Substitutions in a minibinder against a DUF503 domain-containing protein

The target is a DUF503 domain-containing protein from Bacillota.

Target sequence: MYVGIMKVQVKLDEAFTLKDKRQIIKSVFERVKQKHNFSTGEVRDLDLINLSNWGFACVSNSYSHTEERLNKLEEFLQMDFRFEIIEVRREIINDID

Starting minibinder: HVDIKELIRELMPGYEPVPEGSAEELLNRLEAMLNSSDIRLRQEAKEVLREIHRQAMQQIHENGGEPLDEVTAVVTLGGKTYRVRLRRIQ

Folding the sequences together gives this model.
């Protein structure tokens, strides 16, 4: 069993309120869940308007398939113009003890 | 393949570009850049779109957070300045 993990830090200079930020994040996460079937969550900086940290996770039966899914997710996020990606970290975990 | 009008509709729901010469030229150029194999061109197009989005959000914010019937963005690409009008879909 393989678990694909991606952590993304973004800058949201267009958001003027926490409501603005949450609306953008809700849209991003809904599109990710519908088009790519990842688990999604905001994991840090929930009280900051112009900065956010996102976690994504998926389950797969092969390392290469998991890697391909992470590549497609990153490309999908890169095309969104409502935020700037500052940092992407990726990890593939093989089984839990 | 990116369809820029569809991308704007998805990411800026409730608004569409007003079809006029210079705005149409910009959208065609941005669409070509987003579909380029050159990552730098894709990123440049994204930054122009991000600036359009920023100016739209700023105008809505200055309107007390209420939707406007139209927002206008002024952006530069390749040394040329474009005025883009986005009309509220209703």
């Amino acid at each position: 069993m393989y678990v694909g993990i991606m952590k993304v830090q973004v800058k949201l200079d267009e958001a003027f309120t926490l409501k603005d930020k949450r609306q953008i994040i809700k849209s991003v996460f809904e599109r990710v869940k519908q088009k790519h079937n990842f688990s999604t969550g905001e994991v840090r900086d929930l009280d900051l308007i112009n900065l956010s940290n996102w976690g994504f996770a998926c389950v797969s039966n092969s390392y290469s398939h998991t890697e391909e899914r992470l590549n497609k997710l990153e490309e999908f996020l890169q095309m969104d113009f409502r935020f700037e990606i500052i940092e992407v970290r990726r990890e593939i975990i093989n089984d839990i003890d | 393949h990116v369809d820029i009008k569809e991308l704007i509709r998805e990411l800026m729901p409730g608004y569409e570009p007003v079809p006029e010469g210079s705005a149409e030229e910009l959208l065609n150029r941005l669409e070509a850049m987003l579909n380029s194999s050159d990552i730098r061109l894709r990123q440049e197009a994204k930054e122009v779109l991000r600036e359009i989005h920023r100016q739209a959000m700023q105008q809505i914010h200055e309107n007390g957070g209420e939707p406007l019937d139209e927002v206008t963005a002024v952006v530069t690409l390749g040394g040329k300045t474009y005025r883009v009008r986005l009309r509220r879909i209703q």

All structures and binding changes described here are computed predictions, and none has been checked by experiment.

The first mutant, R50K, ranks far worse than the starting design. In the binder's third helix, R50 forms a salt bridge with target E14 and lies against target F81 and E84. Lysine keeps the charge but yields no reliable model of the complex, suggesting that charge alone is not enough in this background.

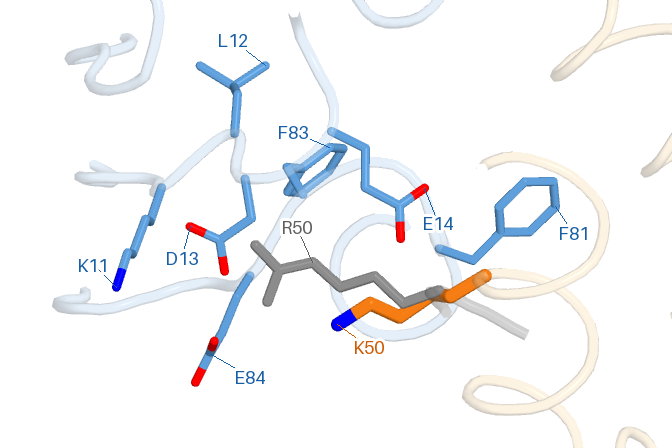
R50K near target E14, F81 and E84, with the old side chain in gray, the new one in orange and target residues in blue. These views use one predicted model apiece and draw its polar contacts as dashes; the text goes by what most predictions agree on, which may be fewer bonds.

With L11Q + P13L + R50K, computed binding is essentially unchanged, and the starting design remains the parent sequence. In the binder's first helix, L11 touches target R31, D80, F81 and R82; glutamine gives up R31 but hydrogen bonds to the F81 backbone. Binder position 13 makes no lasting contact either way, K50 touches target E14 without a salt bridge, and binder E10 loses its bridge to target K35. Together, the two added substitutions appear to offset the cost of R50K.

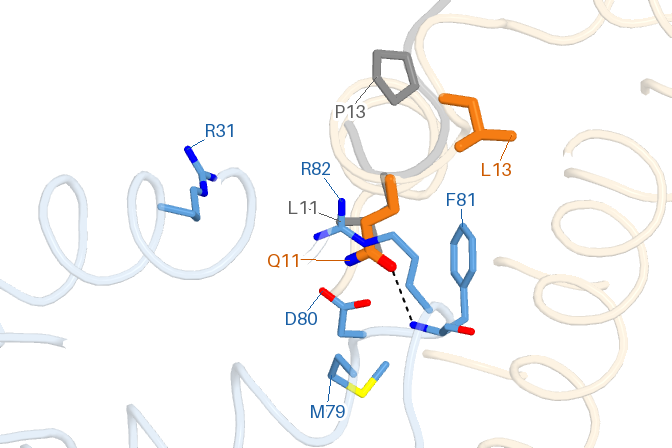
L11Q + P13L, shown with target R31 and M79 through R82.

R50I is far inferior by the score. Isoleucine is short and uncharged, so it cannot reproduce arginine's salt bridge to target E14. That loss may contribute, though the mutant's placement is too uncertain to tell.

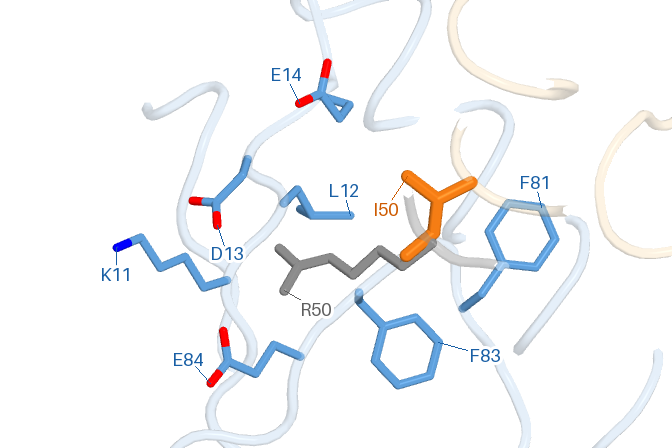
R50I beside target E14, F81, F83 and E84.

L11F + M12L + K46N underperforms in silico. All three original binder residues touch target F81, and K46 also hydrogen bonds to the target backbone at Q78 and D80. Asparagine may be too short for those bonds, but without a dependable structure or separate mutants, the blame cannot be assigned.

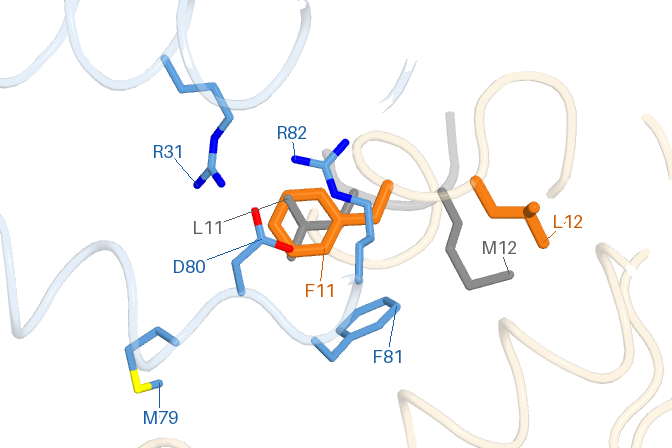
L11F + M12L near target R31, D80, F81 and R82.

For H61L, computed binding goes down sharply. Binder H61, toward the end of the third helix, rests against target F16, whereas the leucine mutant has no well-defined binding mode. A flat ring may suit this phenylalanine better than a branched aliphatic group does.

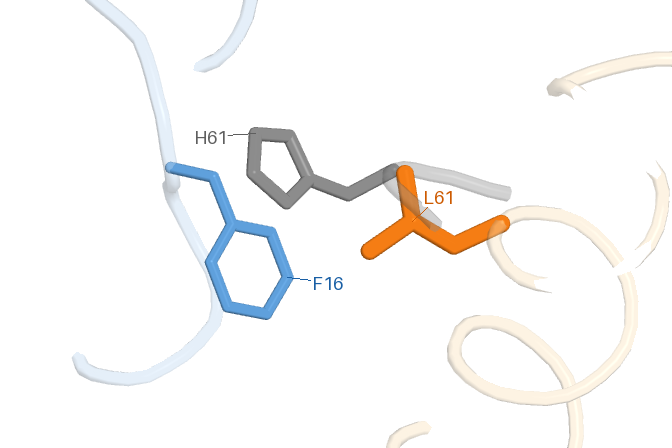
H61L next to target F16.

I8Y + E10D + L49F ranks much worse. In the parent sequence, I8 only grazes target F81, L49 sits against it, and E10 forms salt bridges with target R31 and K35. Larger rings could crowd F81 and the shorter acid could fall short of its partners, but the mutant's geometry is unreliable and the effects cannot be separated.

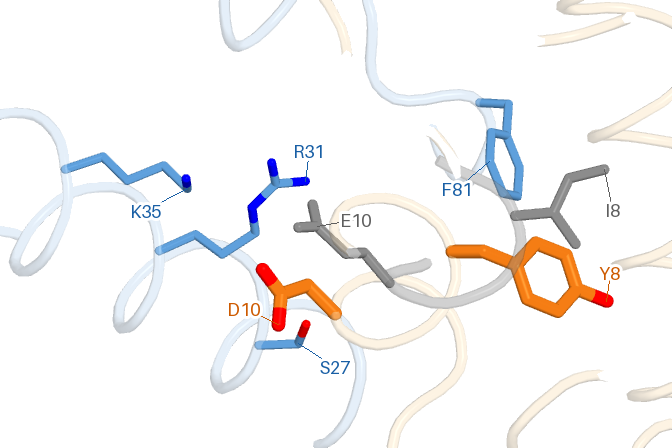
I8Y + E10D, shown with target S27, R31, K35 and F81.

H53R underperforms badly in silico. From the binder's third helix, H53 contacts target E14, F81 and R82. The mutant cannot be placed with confidence; plausibly a long cation is unwelcome so close to the target's arginine.

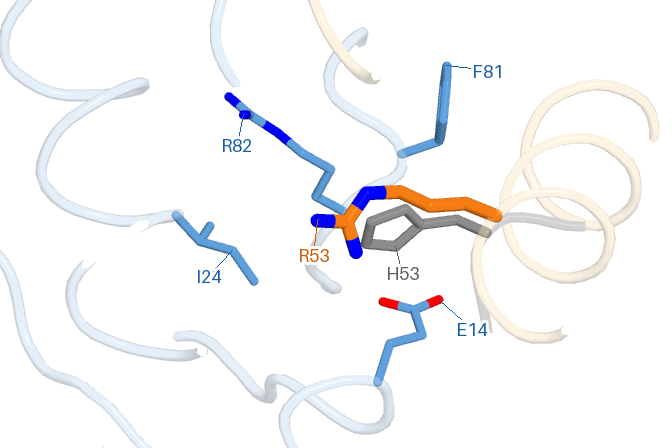
H53R among target E14, I24, F81 and R82.

E10I is inferior by the score, and by a wide margin. It removes the carboxylate that pairs the binder's first helix with target R31 and K35, and no convincing complex emerges. This basic patch seems to want an acidic partner.

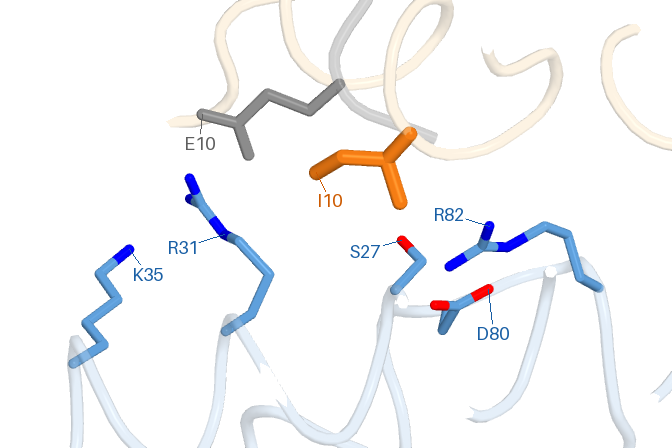
E10I near target S27, R31, K35, D80 and R82.

With P13L alone, computed binding goes up, and this mutant becomes the parent sequence. Neither proline nor leucine at this binder loop position holds a steady contact with the target. Elsewhere, binder R50 gains a hydrogen bond to the target F81 backbone while losing its packing against F81 and E84, and binder K46 also stops packing against F81. Removing proline may let the loop relax, but the contacts do not clearly explain the gain.

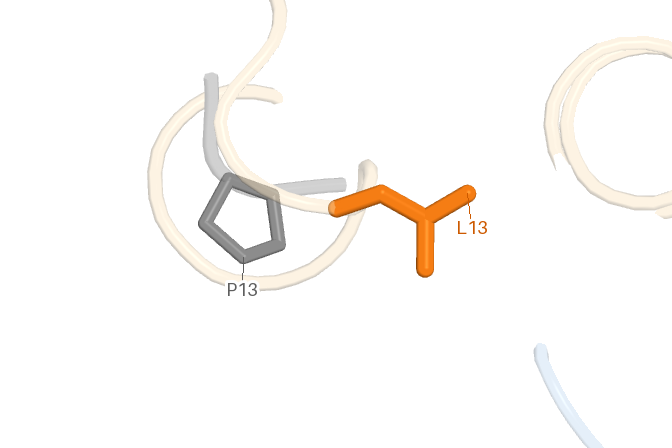
P13L, with no target residue near enough to be drawn.

L11Y ranks far worse than the new parent sequence. Tyrosine touches target R31, D80, F81 and R82 just as leucine does, and binder R50 regains its packing against target F81 and E84. The contacts leave this drop unexplained.

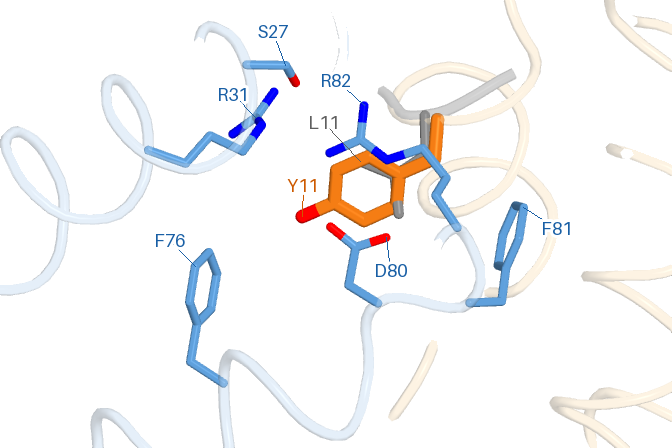
L11Y beside target R31, F76, D80, F81 and R82.

L11A is inferior by the score. Alanine still meets target F81 and R82 but no longer reaches R31 or D80, which suggests that this position needs some length to cover the site.

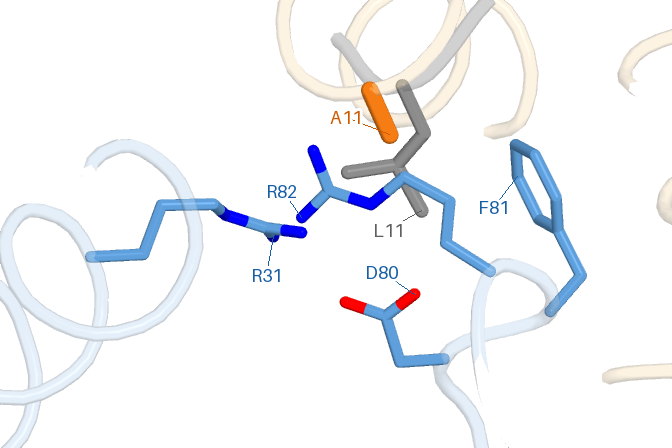
L11A near target R31, D80, F81 and R82.

For L7F + R50K + H61K, computed binding goes down steeply. In the parent sequence, L7 touches target F81, H61 touches target F16, and R50 pairs with target E14 while hydrogen bonding to the target backbone at F81 and F83. The mutant gives no trustworthy arrangement. Earlier losses at binder positions 50 and 61 make the lysines suspects, although neither is isolated here.

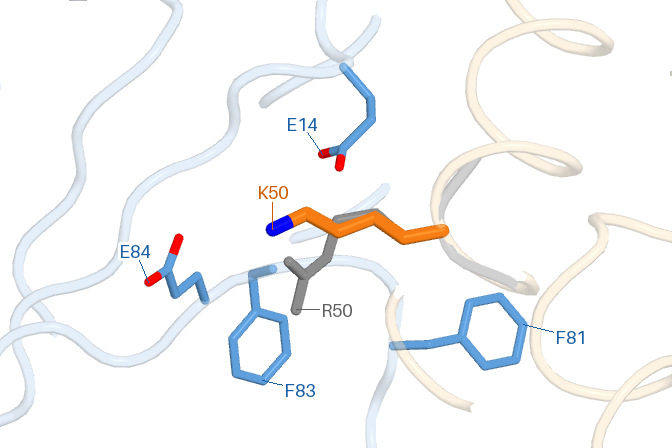
R50K near target E14, F81, F83 and E84, with the mutant superimposed on the earlier design's pose.

L11Q + R50K + H53F outperforms the parent sequence in silico, and all three substitutions are carried forward with P13L. Binder Q11 again trades contact with target R31 for a hydrogen bond to the target F81 backbone. Binder K50 gives up arginine's backbone hydrogen bonds and shifts the salt bridge from target E14 to E84, still touching E14. At binder position 53, phenylalanine keeps target F81 and R82 and adds E14 and I24. Binder L13 now reaches target Q23, while binder E10 loses its bridge to target K35.

This sequence differs only by H53F from the earlier triple mutant that roughly tied with the start. In this background, then, the phenylalanine earns credit, probably because its larger, nonpolar ring covers more of the target surface.

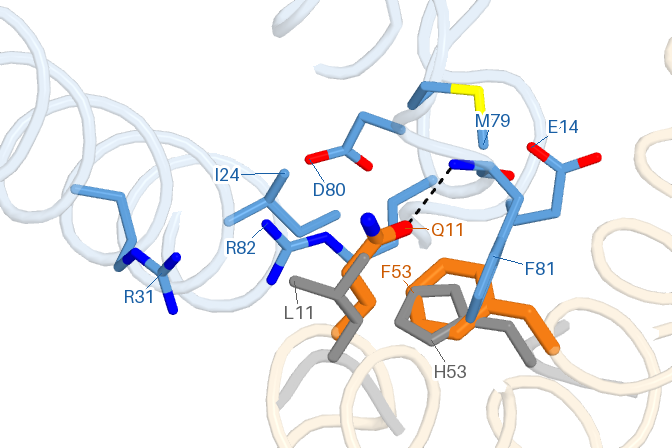
L11Q + H53F, shown with target E14, I24, R31, F81 and R82.

F53E ranks far worse. The ring that lies against target E14, I24, F81 and R82 gives way to a carboxylate, and the complex becomes ill-defined. Lost hydrophobic packing and repulsion from target E14 are both plausible causes.

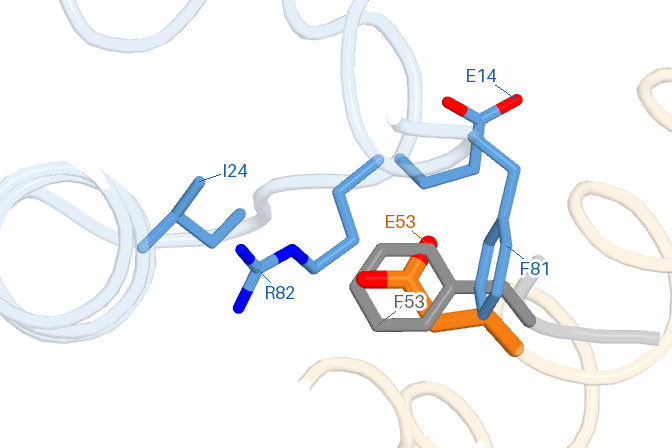
F53E among target E14, I24, F81 and R82.

L7F is superior by the score and joins the parent sequence. In the binder's first helix, leucine touches only target F81, while phenylalanine also reaches target M79. Binder E10 recovers its salt bridge to target K35, and binder Q11 picks up target R31. Aromatic rings pack well against methionine, and the added contact may help seat this helix.

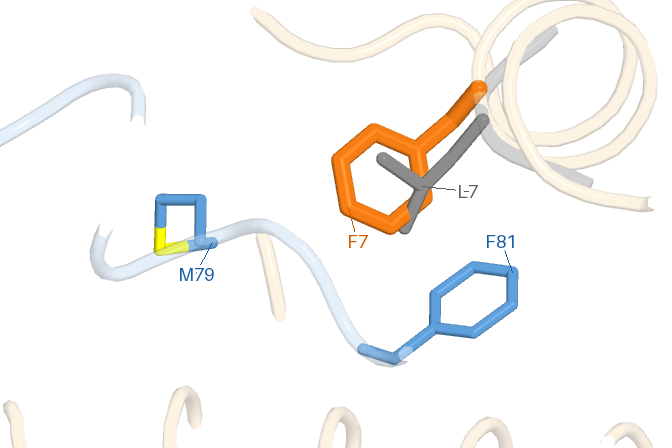
L7F beside target M79 and F81.

With F53I, computed binding goes down markedly. Phenylalanine spans target E14, I24, F81 and R82, whereas the isoleucine mutant has no credible placement. Hydrophobicity alone seems insufficient here, and the breadth of the ring probably matters too.

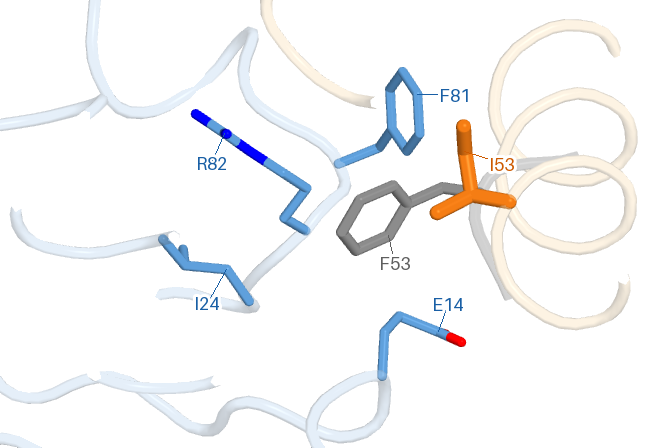
F53I near target E14, I24, F81 and R82.

The best design overall is L7F + L11Q + P13L + R50K + H53F, which ranks far better than the start and has a confidently predicted interface.

Final sequence: HVDIKEFIREQMLGYEPVPEGSAEELLNRLEAMLNSSDIRLRQEAKEVLKEIFRQAMQQIHENGGEPLDEVTAVVTLGGKTYRVRLRRIQ

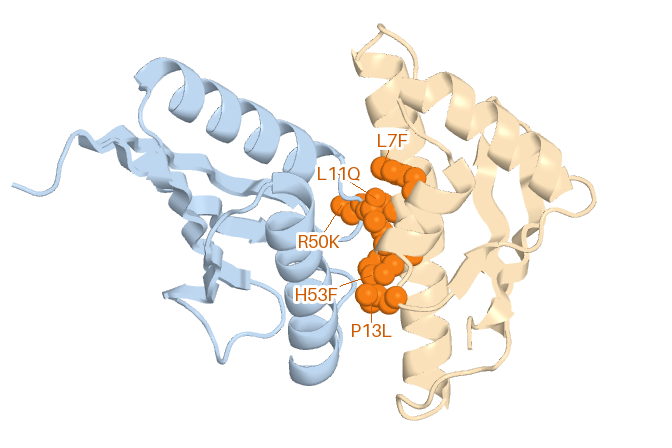
The whole final complex, with the target in pale blue, the binder in pale orange and side chains that differ from the start as orange spheres.

The predictions favor a binder that surrounds target F81 with largely nonpolar packing, supplied here by binder F7, M12, L49 and F53, with Q11 and K46 adding hydrogen bonds to the target backbone. Phenylalanine is preferred at binder position 7, where it reaches target M79, and at 53, where it reaches target I24. Leucine is favored over proline at binder position 13, and in the final model it lies against target Q23 and I24.

Around this core, the predictions favor glutamate at binder position 10 for target R31 and K35, and histidine at 61, which joins binder M57 and Q58 against target F16. Binder position 50 appears to want a cation near target E14 and E84, although lysine holds up only in mutants that also carry Q11 and L13. Binder position 11 accommodates leucine or, in that same combination, glutamine. The single substitutions to avoid put isoleucine at 10 or 50, alanine or tyrosine at 11, leucine at 61, or arginine, glutamate or isoleucine at 53.